# Edits to a minibinder against a Bacteroidales HhH-GPD protein

The target is an HhH-GPD domain-containing protein from Bacteroidales.

Target sequence: MREVMVQYLQHRLLKWFDENHRIFPWREDQATKYQQIVSEILLQRTKAETVAKYYDTFFSKFPDWNALANASLEELEEIMKPLGLYHHRARRLYKLGEDIRRRGGRIPGDENELRDSGFIGLYVTNAFELFILKNRKPLLDVNMSRLLKRYFKPGDFIDVRHDKEIQELANDIIEVRRCKELNWAILDYAALVCKVRNPLCGKCVLNKYCRYYELFQGDVTEKPE

Starting binder: MMSEEEFEERMKMYAESLGMTTAELKKELKEAIRNGTADDLMEDLQYYLPGYTIEELKEILSQ

The predicted pose of the binder on its target:
Amino acid sequence: MREVMVQYLQHRLLKWFDENHRIFPWREDQATKYQQIVSEILLQRTKAETVAKYYDTFFSKFPDWNALANASLEELEEIMKPLGLYHHRARRLYKLGEDIRRRGGRIPGDENELRDSGFIGLYVTNAFELFILKNRKPLLDVNMSRLLKRYFKPGDFIDVRHDKEIQELANDIIEVRRCKELNWAILDYAALVCKVRNPLCGKCVLNKYCRYYELFQGDVTEKPE
Amino acid sequence: MMSEEEFEERMKMYAESLGMTTAELKKELKEAIRNGTADDLMEDLQYYLPGYTIEELKEILSQ
Repeated sequence: MREVMVQYLQHRLLKWFDENHRIFPWREDQATKYQQIVSEILLQRTKAETVAKYYDTFFSKFPDWNALANASLEELEEIMKPLGLYHHRARRLYKLGEDIRRRGGRIPGDENELRDSGFIGLYVTNAFELFILKNRKPLLDVNMSRLLKRYFKPGDFIDVRHDKEIQELANDIIEVRRCKELNWAILDYAALVCKVRNPLCGKCVLNKYCRYYELFQGDVTEKPE
Repeated sequence: MMSEEEFEERMKMYAESLGMTTAELKKELKEAIRNGTADDLMEDLQYYLPGYTIEELKEILSQ
């Protein structure tokens, strides 16, 4: 049953993605590896539309790893002021820049170097592996977790960083030839259809096997006891 | 609304996801609410603290 549900999700979302995907500058062919991974760092705590809005401003100021490595904390705080938690996020980027300087301007070339680097956290390291190292890894954040939990096993809150079940499930799901596109498809679907508030279950291409839809057919505002 | 104990547990998990202490997160959330950037955090807030509005969080964090 789980294998059937996984294959159904993979097929339906890749088909949907081919016709309906969101368009972002960090997904375009002209985006550098630098632009790709820094955008993923910004995406952790910021809506994708907001990151897209500030993309040109950020990368005009800090166009490459050398520029980021030489940025002062004050410069980073100034450019990130429109973002929530900007003091914290600026400190994280500043520490990443220090790591890059310490490494002579070189980013990690393999998983061992990545593990010992300033690229910190499950999402960021998975994004680095997916986009830079070309390894099949899930872009597992709160949005992907929401979709996967609703589809496979609705229930209580989980901490994505410490829940092995959701991590293993995400790894299984994205183990396909079109791994990058499926990752984006899940995130786009979570943003456009399987929304935090008022999910559009009536038009969801996954509703045949979706456990959330089965339990709450047509009334997603109903609270579980 | 969740219990006070559950709220603090959720705040701790949220802070840990950011590499922050709970006290640091509460301070930066207050600033984000004050300066209008808290809407940018809504995906995280709905994940860790479902069912709270920004206005409700402002009241709770002022205590």

All structures and binding outcomes here are computed predictions, with no affinity measurements behind them.

## L to W at position 41

Binder L41, in helix 3, rests against target G84 and L85. Tryptophan here shifts predicted binding unfavorably. The variant cannot be placed reliably on the target, perhaps because the indole is too large for a spot so near the target backbone.

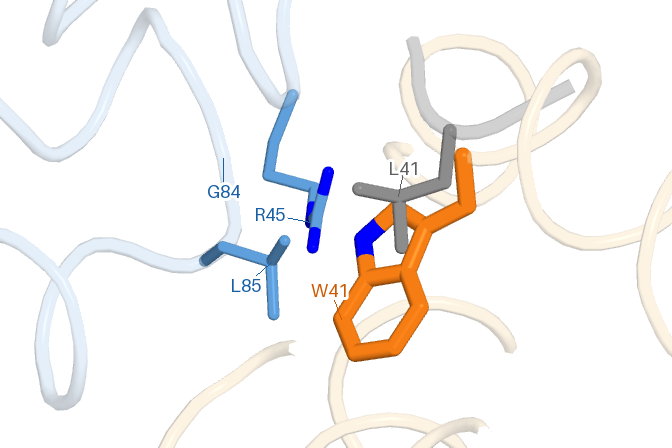
L to W at position 41 beside target R45, G84 and L85, with the old side chain gray, the new one orange and target residues blue. Throughout, dashed lines are the polar contacts of just the one model drawn; the description keeps to bonds found in a majority of the models.

## R to Q at position 10

Binder R10, in helix 1, lies against target F157. With glutamine, the binder is predicted to be looser than the current lead. Q10 still touches F157, but arginine's longer, cationic side chain may suit the aromatic ring better.

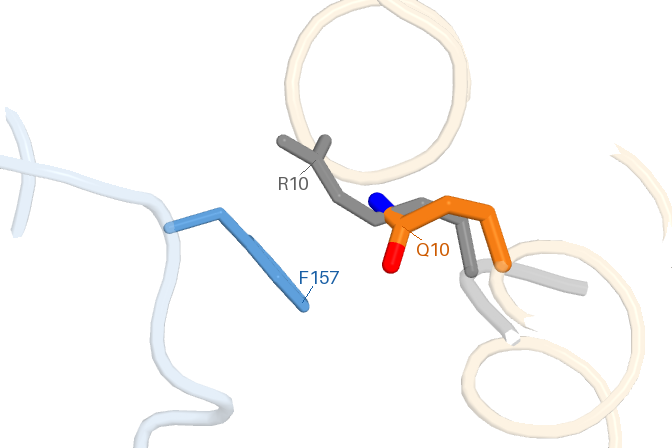
R to Q at position 10, with target F157.

## E to Y at position 28

Binder E28, in helix 2, contacts target L85, H87 and H88, hydrogen-bonds to the H88 backbone and forms a salt bridge with R91. Tyrosine appears to compromise predicted binding severely. No dependable binding mode emerges, suggesting that a bulky ring fits this polar site poorly.

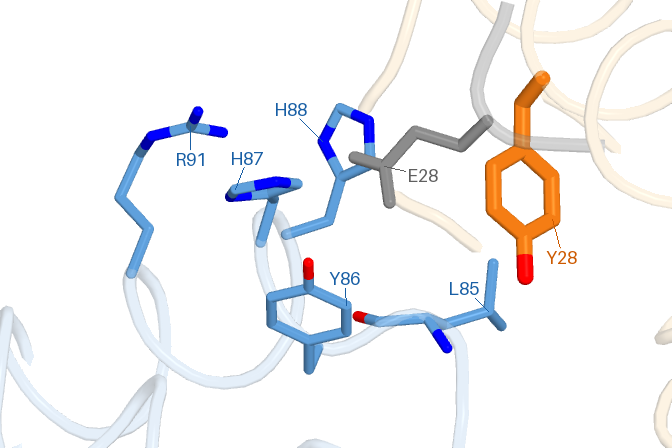
E to Y at position 28, with target L85 to H88 and R91.

## E to Q at position 28

This edit replaces the same glutamate, the partner of target H88 and R91, with its neutral amide. It leaves predicted binding about where it was. Q28 only grazes target L85, H87 and H88, while binder M13 and Y47 gain hydrogen bonds to target R161 and V160. The charge thus seems dispensable here, although those gains may mask a cost.

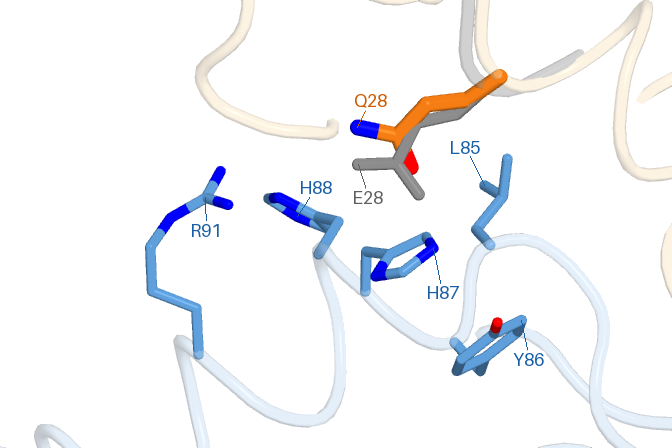
E to Q at position 28, with target L85 to H88 and R91.

## T to Q at position 37

Binder T37, in helix 3, touches target P82 and L83. The glutamine variant is expected to bind about as tightly as the current lead. Q37 trades those contacts for a hydrogen bond to the backbone of target K81, plausibly an even exchange. The starting design remains the current lead.

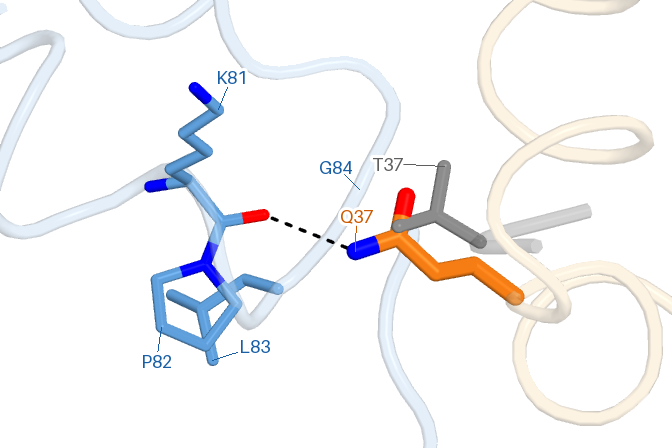
T to Q at position 37, with target K81 to G84.

## E to R at position 28 and M to L at position 42

Binder E28 pairs with target R91, whereas binder M42, in helix 3, has no consistent target contact. Together, the edits appear to compromise predicted binding severely. The binding mode is uncertain. A long, positive side chain facing target R91 is a plausible cause, but neither edit is tested alone.

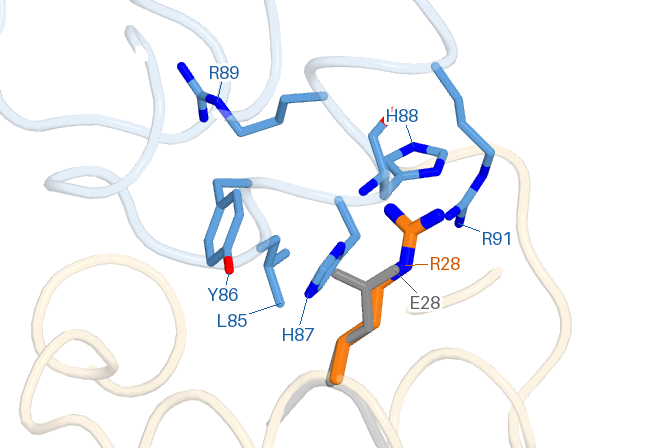
E to R at position 28, overlaid on the earlier design's pose, with target L85 to R89 and R91.

## R to Y at position 10 and S to Q at position 17

In helix 1, binder R10 touches target F157, and binder S17 touches target R161 and makes a backbone hydrogen bond with R45. The pair shifts computed binding unfavorably. Without a reliable model of the complex, the loss cannot be assigned to either edit.

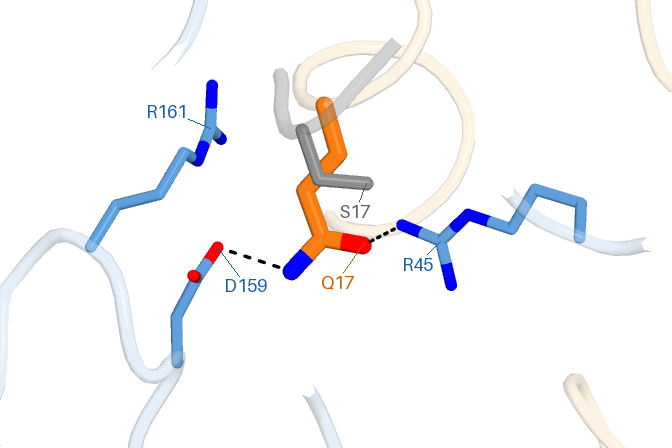
S to Q at position 17, with target R45, D159 and R161.

## L to Y at position 18 and E to Y at position 28

Binder L18, in helix 1, contacts target R45 and L85 and makes a backbone hydrogen bond with H88; binder E28 also engages H88. This variant is predicted to bind more loosely than the current lead. Its placement is unresolved. Tyrosine at 28 is damaging by itself, so the result says little about position 18.

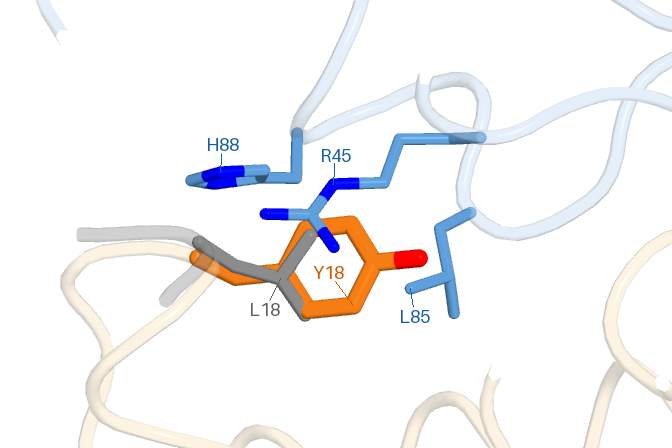
L to Y at position 18, with target R45, L85 and H88.

## D to E at position 44

Binder D44, in helix 3, forms a salt bridge with target R45. Glutamate appears to boost predicted binding, and the variant becomes the current lead. The salt bridge persists, while binder L29, D40 and Y47 gain contacts with target L85, K47 and S145, respectively, and some other contacts lapse. The extra methylene may preserve the ion pair while letting the helices settle differently.

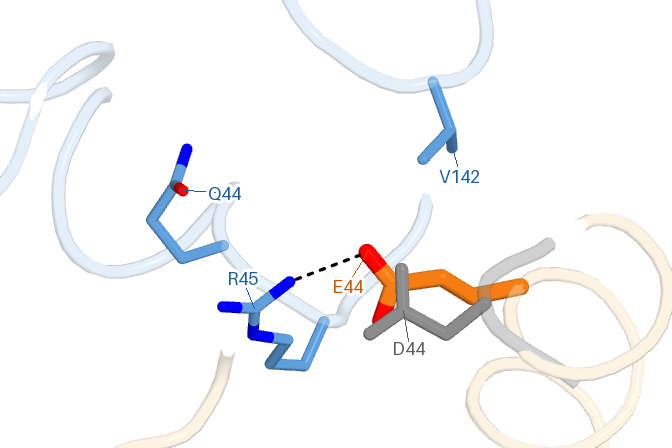
D to E at position 44, with target Q44, R45 and V142.

## L to Y at position 18 and N to L at position 35

Binder L18 sits against target R45 and L85, while binder N35, in helix 2, has no lasting target contact. Placed in the current lead, the pair shifts predicted binding favorably, and both edits are carried forward.

Y18 keeps leucine's partners and extends its side-chain contacts to target Q44, H88, R89 and R92. L35 only brushes target K81 and Y86. A broad ring suits a surface rich in arginines, so Y18 is the likelier contributor, though no variant isolates it.

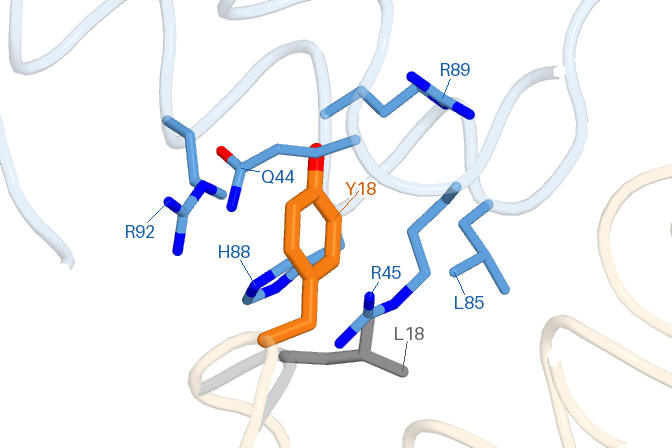
L to Y at position 18, with target Q44, R45, L85, H88, R89 and R92.

## T to L at position 37

In the current lead, binder T37 touches target P82. The leucine variant is predicted to be a much looser binder. L37 retains that contact, but binder Y14 loses contact with target R45, and binder Y18 with target R89 and R92. Since glutamine is tolerated in the starting design, leucine's shape or lack of polarity seems a likelier problem than size alone.

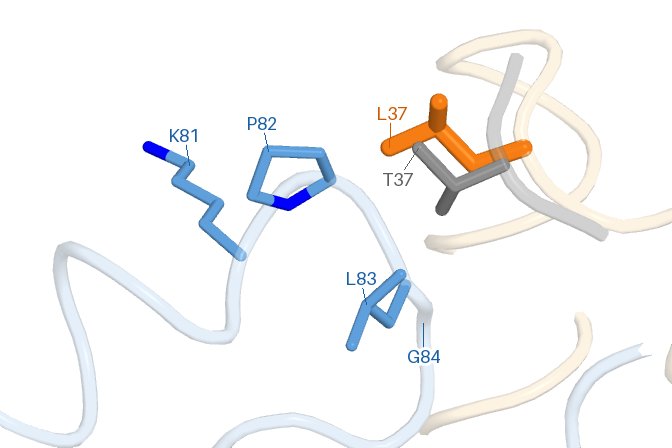
T to L at position 37, with target K81 to G84.

## Q to M at position 46

Binder Q46, in helix 3, makes only glancing contact with target V196 and R197. Methionine appears to boost computed binding and joins the current lead. Its contacts are equally faint, so they do not explain the gain.

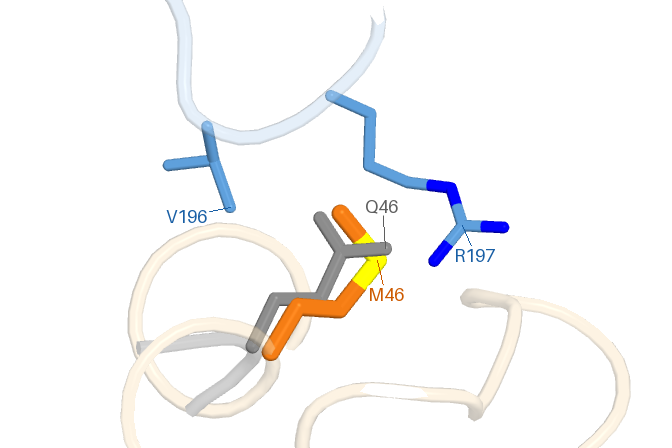
Q to M at position 46, with target V196 and R197.

## I to V at position 54

Binder I54, in helix 4, has no persistent contact with the target. Valine leaves predicted binding essentially unchanged and is not retained. V54 also stays clear of the interface, consistent with a neutral edit.

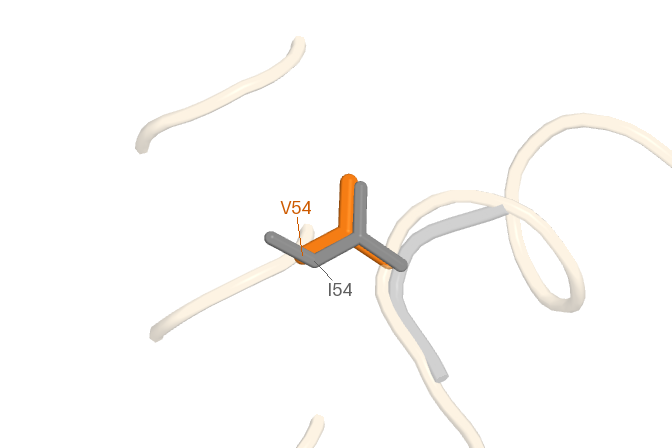
I to V at position 54, with no target residue near enough to draw.

## E to N at position 28

Binder E28 now hydrogen-bonds to the backbone of target Y86, H87 and H88, besides pairing with R91 and touching L85. With asparagine, the binder is expected to be much looser than the current lead. N28 keeps only the L85 contact, and binder Y14 loses its hold on target R45. Because neutral glutamine is tolerated in the starting design, shorter reach is a likelier cause than lost charge.

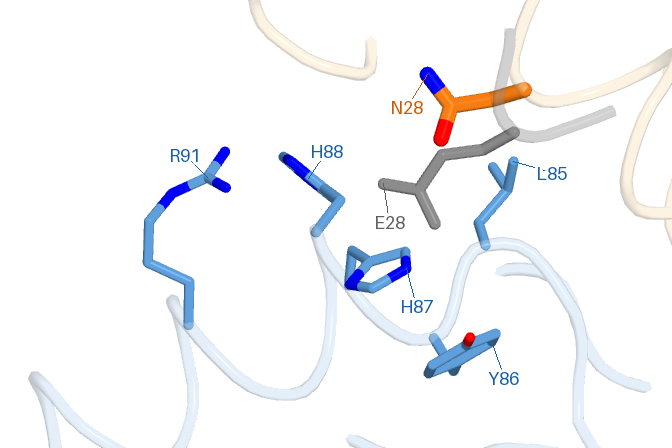
E to N at position 28, with target L85 to H88 and R91.

## M to Q at position 20

Binder M20, in the loop after helix 1, lies against target H88. Glutamine appears to compromise predicted binding severely. Q20 keeps that contact and hydrogen-bonds to target R45, but binder S17 loses its own bond to R45, and binder Y18 and L25 disengage from target L85. The polar amide may compete for R45 and disturb the nearby hydrophobic cluster.

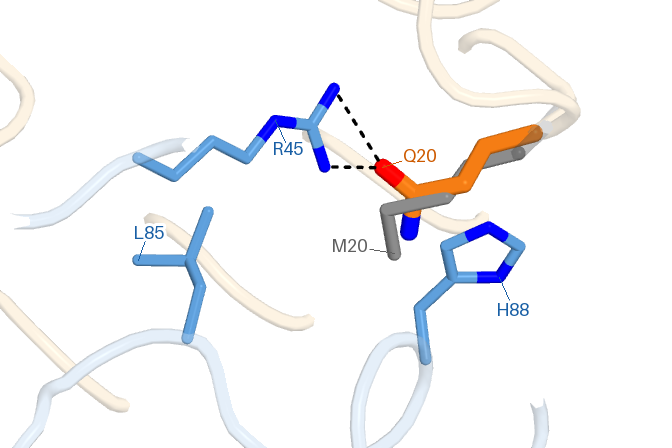
M to Q at position 20, with target R45, L85 and H88.

## L to A at position 29 and L to F at position 41

Binder L29, in helix 2, touches target L85, and binder L41 contacts target R45, G84 and L85. The pair shifts predicted binding unfavorably. A29 scarcely reaches L85, F41 keeps only L85, and binder Y18 loses contact with it. The ring seems not to make up for the trimmed leucine, though the two effects cannot be separated.

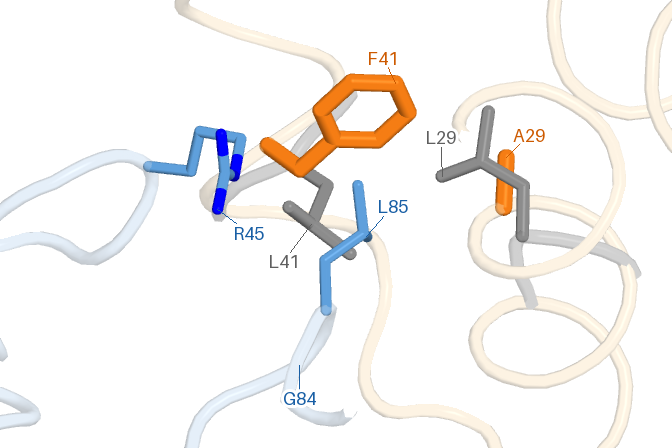
L to F at position 41 and L to A at position 29, with target R45, G84 and L85.

## The final design

The best design carries L to Y at position 18, N to L at position 35, D to E at position 44 and Q to M at position 46. It is predicted to bind far better than the starting design, with a confidently modelled interface.

Final binder: MMSEEEFEERMKMYAESYGMTTAELKKELKEAIRLGTADDLMEELMYYLPGYTIEELKEILSQ

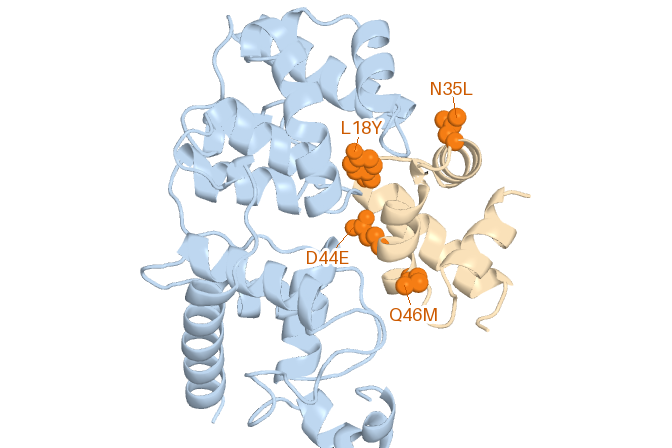
The final complex, with the target pale blue, the binder pale orange and side chains that differ from the start as orange spheres.

## What the predictions favor against this target

The modelled interface centers on target R45 and the stretch from L85 to R92. The predictions favor glutamate at binder position 44 to pair with R45, and tyrosine at 18, so far accompanied by leucine at 35, to span both regions. Binder leucines 25, 29 and 41 surround target L85, and M20 covers target H88. Position 28 calls for a polar side chain of glutamate's length. At the other end, binder R10, M13, Y47 and Y48 enclose target F157, and methionine is preferred at 46 for unclear reasons.

The predictions argue against tyrosine or asparagine at binder position 28, glutamine at 10 or 20, leucine at 37 and tryptophan at 41. Arginine at 28, and phenylalanine at 41 with alanine at 29, are also disfavored, on evidence from paired edits only.